Q: The target is a ribbon-helix-helix CopG family protein from Micromonospora: MTEASSALTKVTVNLIPRGVDALERACARTRDTKTDTINRAIVVHALVLELVERGGGHLTVRHPNGSIERVHLL

The starting nanobody, numbered sequentially along its chain, is: DVQLQASGGGSVQAGGSLRLSCVASQNIDDLEEIGWYRQVPGSQRERVALIRGVFAIYAGSVEGRFTISRDNAKNSIYLQMNNLKPEDSAVYYCRAEKGREYWGQGTQVTVSS

The two are predicted to dock like this:
């Protein structure tokens, strides 16, 4: 289905309260809709999973002052 | 207001292990952030390890040696500290964030060579 690449897929989910709170904060910060924010968050999460795997199980954050932190996905 | 009670400090020899506990007055999932900071006399408190959402974040100096974990049923977080070094000696504080920051009382960790 060539047109399926532009078609929308419906997914129904229940969000826990922390997820709703994060969604609302993200929407307020970027002025995007809830739908756009969720779609972006999914793409970002998939990339984070790939980067963590390539990074040996974590991401590394270098702060402006030069300090280093390691970020693990729980 | 969030109340935090830290415990588990003590004295150990270098290479040893300790486990710190922090009990919160709320479910850990209701907090924006919770974790451990440490302070040696005369220095600023420094971040050691924290949980924020689905992430655990570690200072580079403790990566691979320290593990932060949570038990939501007990409203608790833990810091498992392995392969301790004298430079890990400090007062360890539990800190949480929910609209503002909240601090527990410190627990002393002393690592002798």
């Amino acid at each position: 289905m060539t047109e399926a690449s532009s078609a929308l897929t419906k997914v129904t989910v229940n969000l826990i309260p922390r997820g709703v709170d994060a969604l609302e904060r993200a929407c307020a910060r970027t002025r995007d809709t809830k739908t756009d924010t969720i779609n972006r968050a999914i793409v970002v999460h998939a990339l984070v999973l790939e980067l963590v795997e390539r990074g040996g199980g974590h991401l590394t954050v270098r702060h402006p002052n030069g300090s280093i932190e390691r970020v693990h996905l729980l | 207001d969030v109340q935090l009670q830290a415990s588990g400090g003590g004295s150990v020899q270098a290479g040893g292990s300790l486990r710190l506990s922090c009990v919160a007055s709320q479910n850990i999932d209701d907090l924006e952030e919770i974790g451990w900071y440490r302070q040696v006399p005369g220095s600023q408190r420094e971040r050691v390890a924290l949980i924020r959402g689905v992430f655990a974040i570690y200072a580079g100096s403790v990566e691979g040696r320290f593990t932060i974990s949570r038990d939501n049923a007990k409203n608790s977080i833990y810091l498992q500290m392995n392969n301790l070094k004298p430079e890990d000696s400090a007062v360890y504080y539990c800190r949480a964030e929910k609209g503002r920051e909240y601090w527990g009382q410190g627990t002393q960790v002393t690592v002798s060579s």

A: Every structure and effect on binding discussed here is computed, not measured.

Q: Assume E32->Y + V54->F is introduced into the binder. Is binding predicted to drop?

A: No, it's predicted to rise, and this mutant becomes the working design. E32 has no steady contact, whereas Y32 makes a backbone hydrogen bond to target R18 and rests against R25 on the same helix. F54 keeps the backbone bond to target L74 but loses valine's packing against L73. The new helix contacts may explain the gain, though neither edit is tested alone.

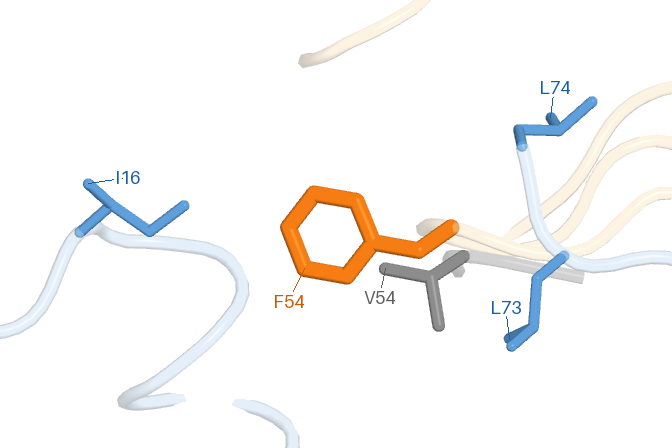
V54->F beside target I16, L73 and L74, with the old side chain gray, the new one orange and target residues blue. The close-ups each come from a single predicted structure, whose polar contacts are dashed; the text follows the consensus of the predictions, so the two can differ.

Q: Does L31->I + A56->I + R100->G weaken or strengthen binding?

A: Neither; predicted binding is steady, so the working design stays. I31 gives up a backbone bond to target R18, I56 keeps alanine's contacts with target H72 and L74, and position 100 has no lasting contact either way. Binder D29 gains a salt bridge to R18 and Y32 gains helix packing, while I51 loses target L74. These shifts may cancel out.

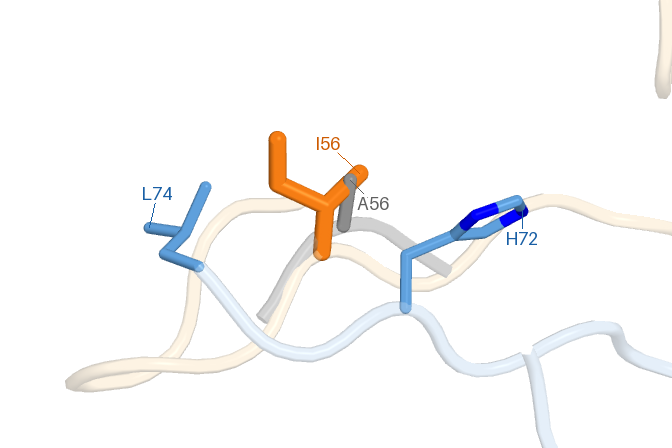
A56->I beside target H72 and L74.

Q: Consider I28->V. Does it raise, lower or preserve binding?

A: It preserves predicted binding and isn't kept. Both side chains only graze target R18, so trimming a carbon probably matters little. Binder D29 gains a salt bridge to that arginine, but the binder's own R70 also brings a like charge near it.

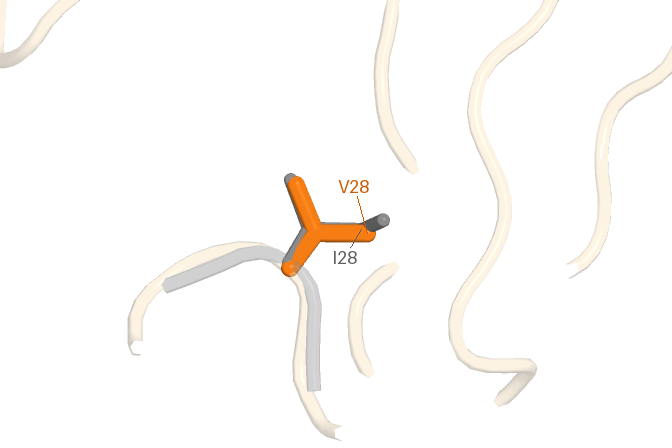
I28->V, with no target residue close enough to draw.

Q: If F55->D were the only difference from the working design, would binding remain the same?

A: No, it's predicted to fall sharply, so F55 stays. Its ring lies against V71 and L73, a hydrophobic patch on the target's strand. The mutant can't be placed on the target with confidence, leaving its contacts unknown. A short, charged side chain is plausibly a poor cover for that patch.

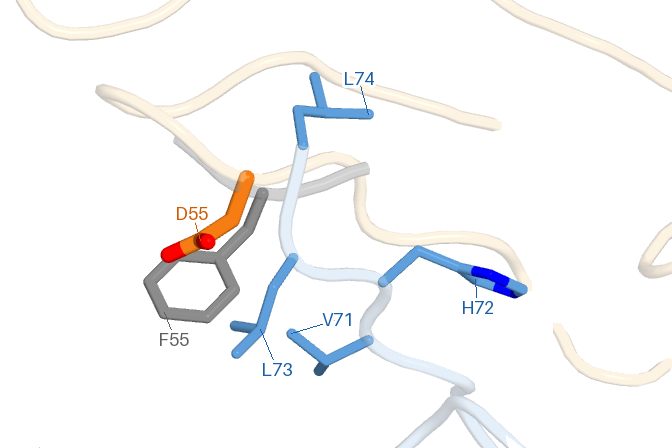
F55->D beside target V71, H72, L73 and L74.

Q: What happens to binding in the Y32->Q + R52->E mutant?

A: It's expected to stay put, and neither edit is kept. Q32 retains the backbone bond to target R18, which needs no particular side chain, but loses the packing against R25. Binder R52 only brushes R18, and E52 finds no stable partner despite its complementary charge.

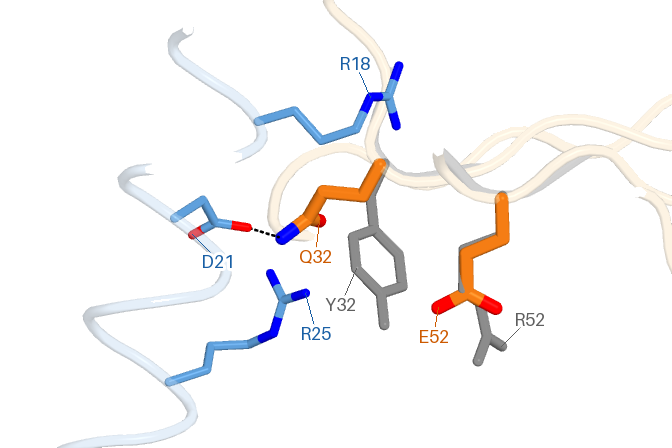
Y32->Q + R52->E beside target R18, D21 and R25.

Q: Does D29->W + Y32->Q + I51->A cost us anything in binding?

A: Yes, a great deal of predicted binding is lost, and the mutant is dropped. W29 trades a backbone bond to target R18 for packing, Q32 again loses target R25, and A51 no longer reaches target L74. Since Y32->Q is tolerated alongside R52->E, suspicion falls on the bulky tryptophan or the lost isoleucine contact, but neither is isolated.

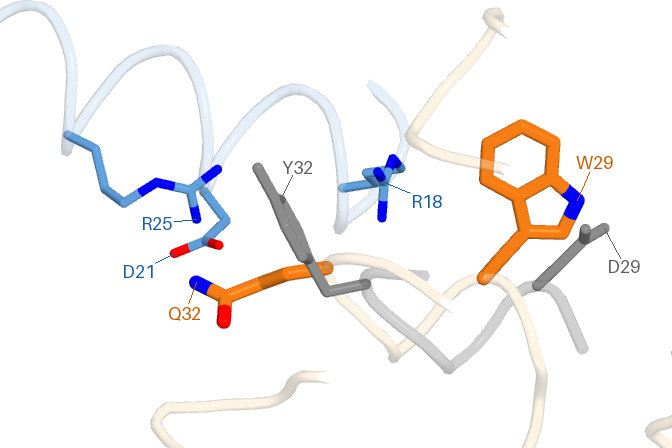
Y32->Q + D29->W beside target R18, D21 and R25.

Q: Assume F55->G is introduced. Is binding predicted to drop?

A: Yes, it's predicted to drop steeply, so F55 stays again. Glycine has no side chain to cover target V71 and L73, and its flexibility may also loosen the binder's strand. Around target R18, binder D29 gains packing and a salt bridge while L31 loses its backbone bond. Together with F55->D, this suggests that losing the ring is costly even without adding a charge.

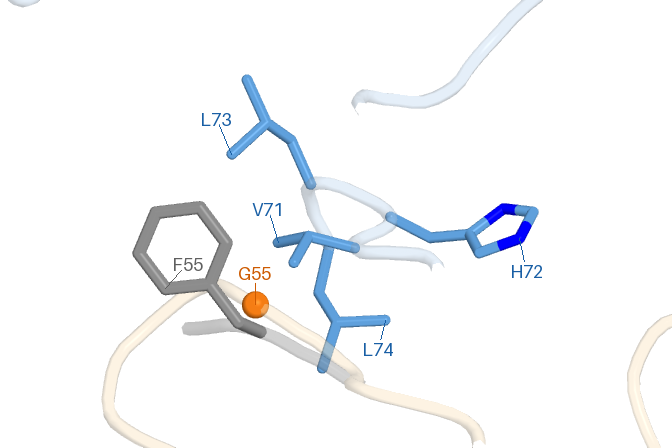
F55->G beside target V71, H72, L73 and L74.

Q: Does F54->M + I57->Q weaken or strengthen binding?

A: It weakens predicted binding and is set aside. M54 keeps the backbone bond to target L74 and adds packing against H45 and L73. Q57 still touches target V71 but loses E69. Binder Y32 and F55 gain contacts too, so the contacts don't readily explain the drop. A polar glutamine may suit this strand less well than isoleucine.

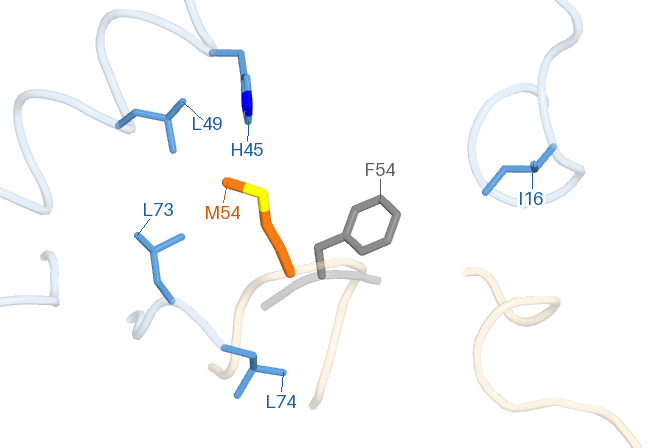
F54->M beside target I16, H45, L49, L73 and L74.

Q: Consider D29->E + I57->M + Y58->L. Does it raise, lower or preserve binding?

A: It preserves modelled binding, leaving the working design unchanged. E29 loses the backbone bond to target R18, and M57 keeps target V71 but not E69. L58 loses tyrosine's packing against target H72 while retaining the backbone bond to R70. Those lost contacts appear dispensable here, perhaps because the strands remain paired and position 57 remains hydrophobic.

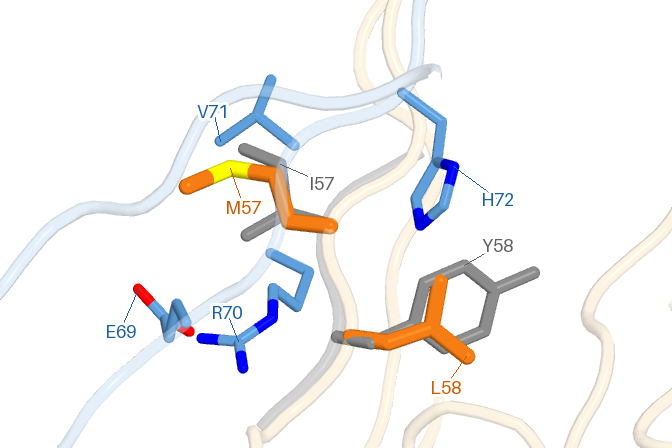
Y58->L + I57->M beside target E69, R70, V71 and H72.

Q: If Y32->F + G53->L + F55->Y were the only difference, would binding remain the same?

A: No, it's predicted to increase, and all three edits enter the working design. L53 leans on target R18, which glycine hardly reaches. F32 keeps the backbone bond to R18 but loses target R25. Y55 covers target V71 and L73 as phenylalanine does, while binder I57 slips off V71. Leucine against the arginine's hydrocarbon stem is a plausible source of the gain, though the edits can't be separated.

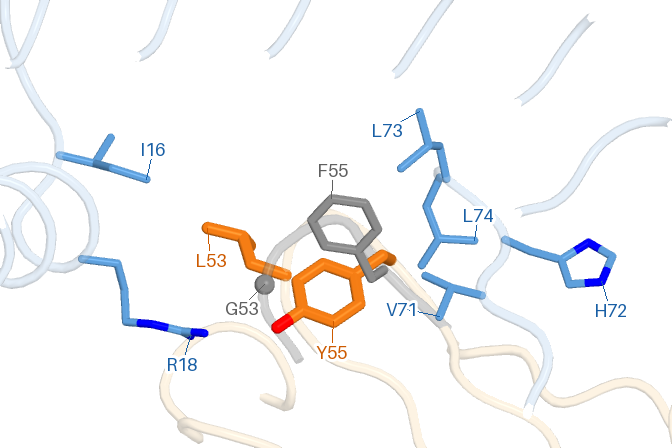
F55->Y + G53->L beside target I16, R18 and V71 through L74.

Q: What happens to binding in the L31->D + A56->Q mutant?

A: It's expected to go down, so neither edit is kept. D31 retains the backbone bond to target R18 and adds packing there, and Q56 keeps alanine's contacts with target H72 and L74. The cost may be indirect: binder D29 loses its bond to R18, R52 brings positive charge near that arginine, and Y55 loses target V71, although I57 regains it.

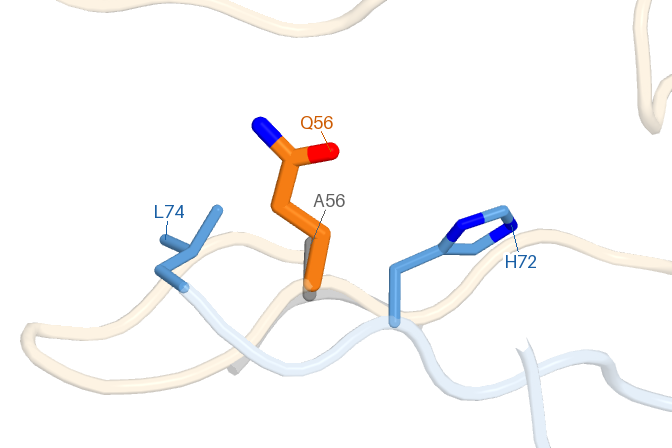
A56->Q beside target H72 and L74.

Q: Does I57->F + Y58->H cost us anything?

A: Yes, predicted binding falls, and the working design stands. F57 touches target V71 in place of E69. H58 holds the backbone bond to target R70 but loses the packing against H72. The mutant containing L58 loses that packing without penalty, so the cause may instead be the ring's bulk at 57 or histidine's polarity at 58.

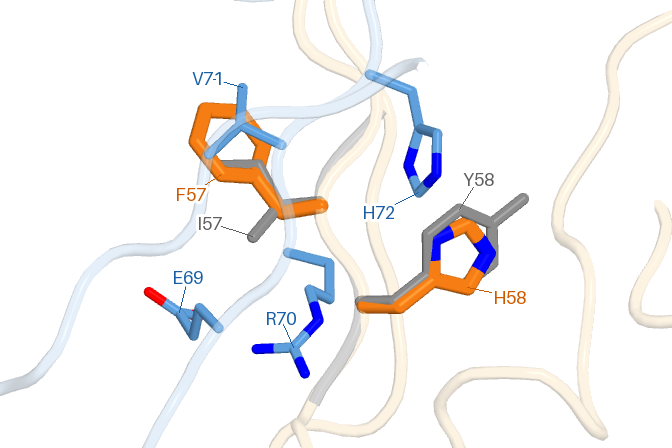
Y58->H + I57->F beside target E69, R70, V71 and H72.

Q: Assume R52->D is introduced. Is binding predicted to drop?

A: No, it's predicted to rise, and D52 joins the working design. R52 only skims target L74, whereas D52 forms a salt bridge with target R18. Binder E97 also gains a salt bridge to target R25, and F32 and I57 gain packing while Y55 and A56 lose some. Matching the helix's positive charge probably helps, but the earlier E52 makes no such bridge, so side-chain length or the different neighbours may matter too.

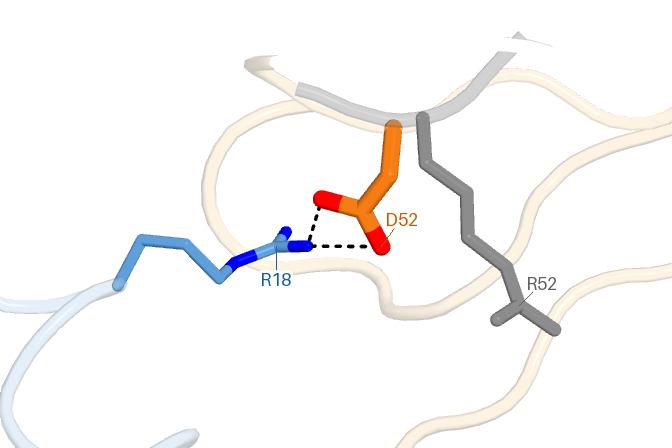
R52->D beside target R18.

Q: Does Y55->L + A59->Y weaken or strengthen binding?

A: It weakens computed binding and isn't carried forward. Position 55 now touches the target only lightly with either side chain. Y59 packs against target E69 and hydrogen-bonds to it, where alanine scarcely makes contact. However, binder R47 loses its salt bridge to E69, I57 loses its packing there, and E97 loses its bridge to target R25. The new tyrosine may displace better partners, though removing the ring at 55 could contribute.

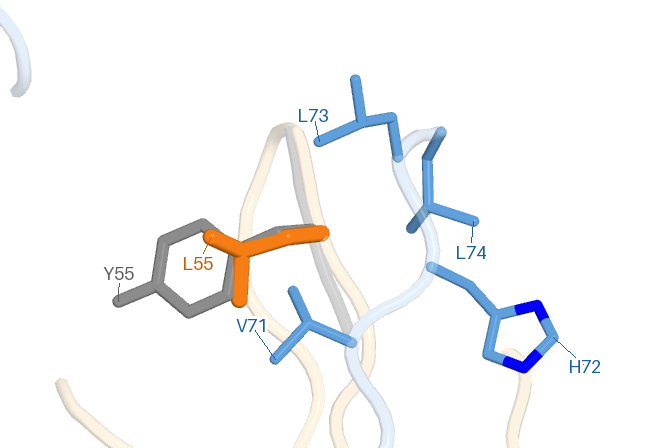
Y55->L beside target V71, H72, L73 and L74.

Q: Consider Y58->W + E97->W. Does it raise, lower or preserve binding?

A: It raises predicted binding and becomes the working design. W58 keeps the backbone bond to target R70 without tyrosine's packing against H72. W97 replaces the salt bridge to target R25 with packing and hydrogen-bonds to target D21, roles that suit tryptophan's broad ring and NH group. Binder E33 gains salt bridges to target R18 and R25, and E63 gains one to target R70. These gains may outweigh helix contacts lost by binder L31 and F32, but neither edit can take sole credit.

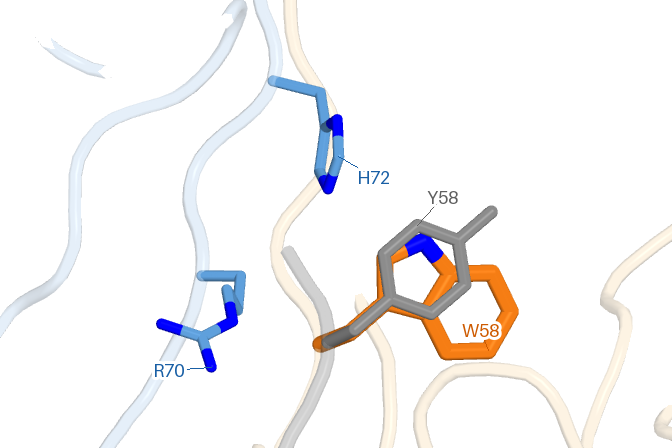
Y58->W beside target R70 and H72.

Q: If L53->S + I57->V were the only difference, would binding remain the same?

A: Yes, it's predicted to stay the same, so the edits aren't adopted. V57, branched and hydrophobic like isoleucine, keeps the contacts with target E69 and V71. S53 largely lets go of target R18, while binder F32 picks up target P17. Leucine at 53 therefore seems unnecessary here, perhaps because salt bridges now hold R18.

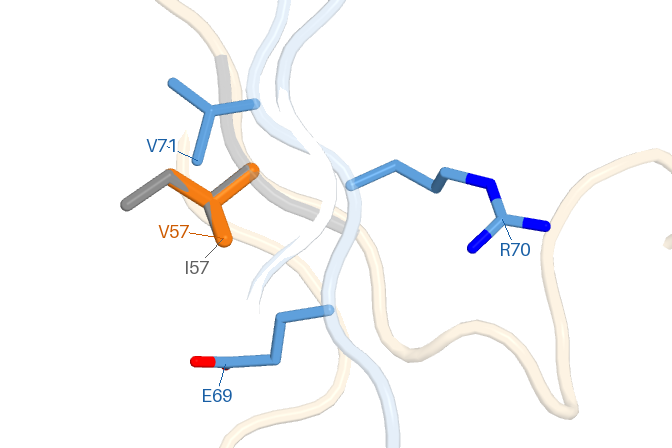
I57->V beside target E69, R70 and V71.

Q: What happens to binding in the F32->S + Y55->F mutant?

A: It's expected to stay level, and the working design is unchanged. S32 still lies against target R18 but loses phenylalanine's contact with D21. Either ring at 55 makes only glancing contact with target R18 and H72 through L74. Neither the ring at 32 nor the hydroxyl at 55 appears essential in this setting.

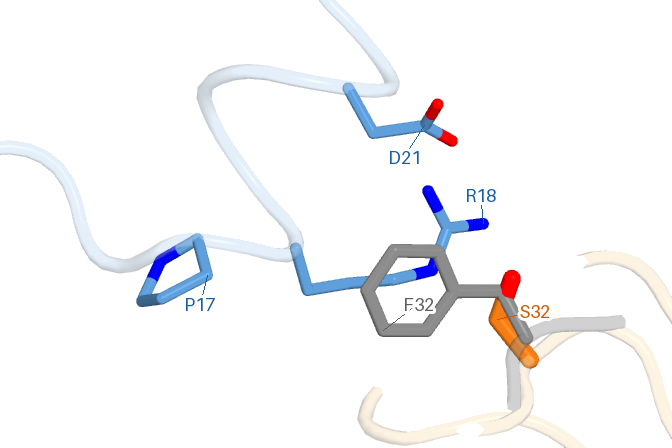
F32->S beside target P17, R18 and D21.

Q: Which design comes out best overall?

A: The one carrying E32->F + R52->D + G53->L + V54->F + F55->Y + Y58->W + E97->W. It is predicted to bind far better than the start, with a confidently modelled interface. Its sequence is: DVQLQASGGGSVQAGGSLRLSCVASQNIDDLFEIGWYRQVPGSQRERVALIDLFYAIWAGSVEGRFTISRDNAKNSIYLQMNNLKPEDSAVYYCRAWKGREYWGQGTQVTVSS

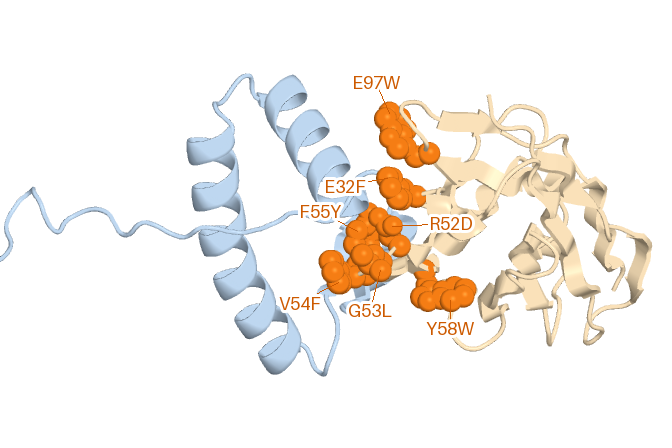
The whole final complex, with the target pale blue, the binder pale orange and side chains that differ from the start as orange spheres.

Q: What does this target want from a binder?

A: The predictions favor a binder that engages two surfaces. Along target I68 through L74, binder positions 54, 56, 58 and 60 supply backbone hydrogen bonds. I51 covers target L74, while R47 and E63 form salt bridges with target E69 and R70. Position 57 does well with a moderate hydrophobic side chain such as isoleucine or valine. Position 55 does best with an aromatic ring, although its light contact in the final design doesn't explain that preference.

On the target's helix, the predictions favor acidic side chains at binder 33 and 52 facing the arginines, and tryptophan at 97 against target D21 and R25, a gain seen only together with W58. Binder positions 32 and 53 are more forgiving.

They argue against glycine or aspartate at 55. Less certainly, because those edits come in combinations, they also disfavor shrinking 51, putting glutamine or phenylalanine at 57, and crowding target E69 from position 59.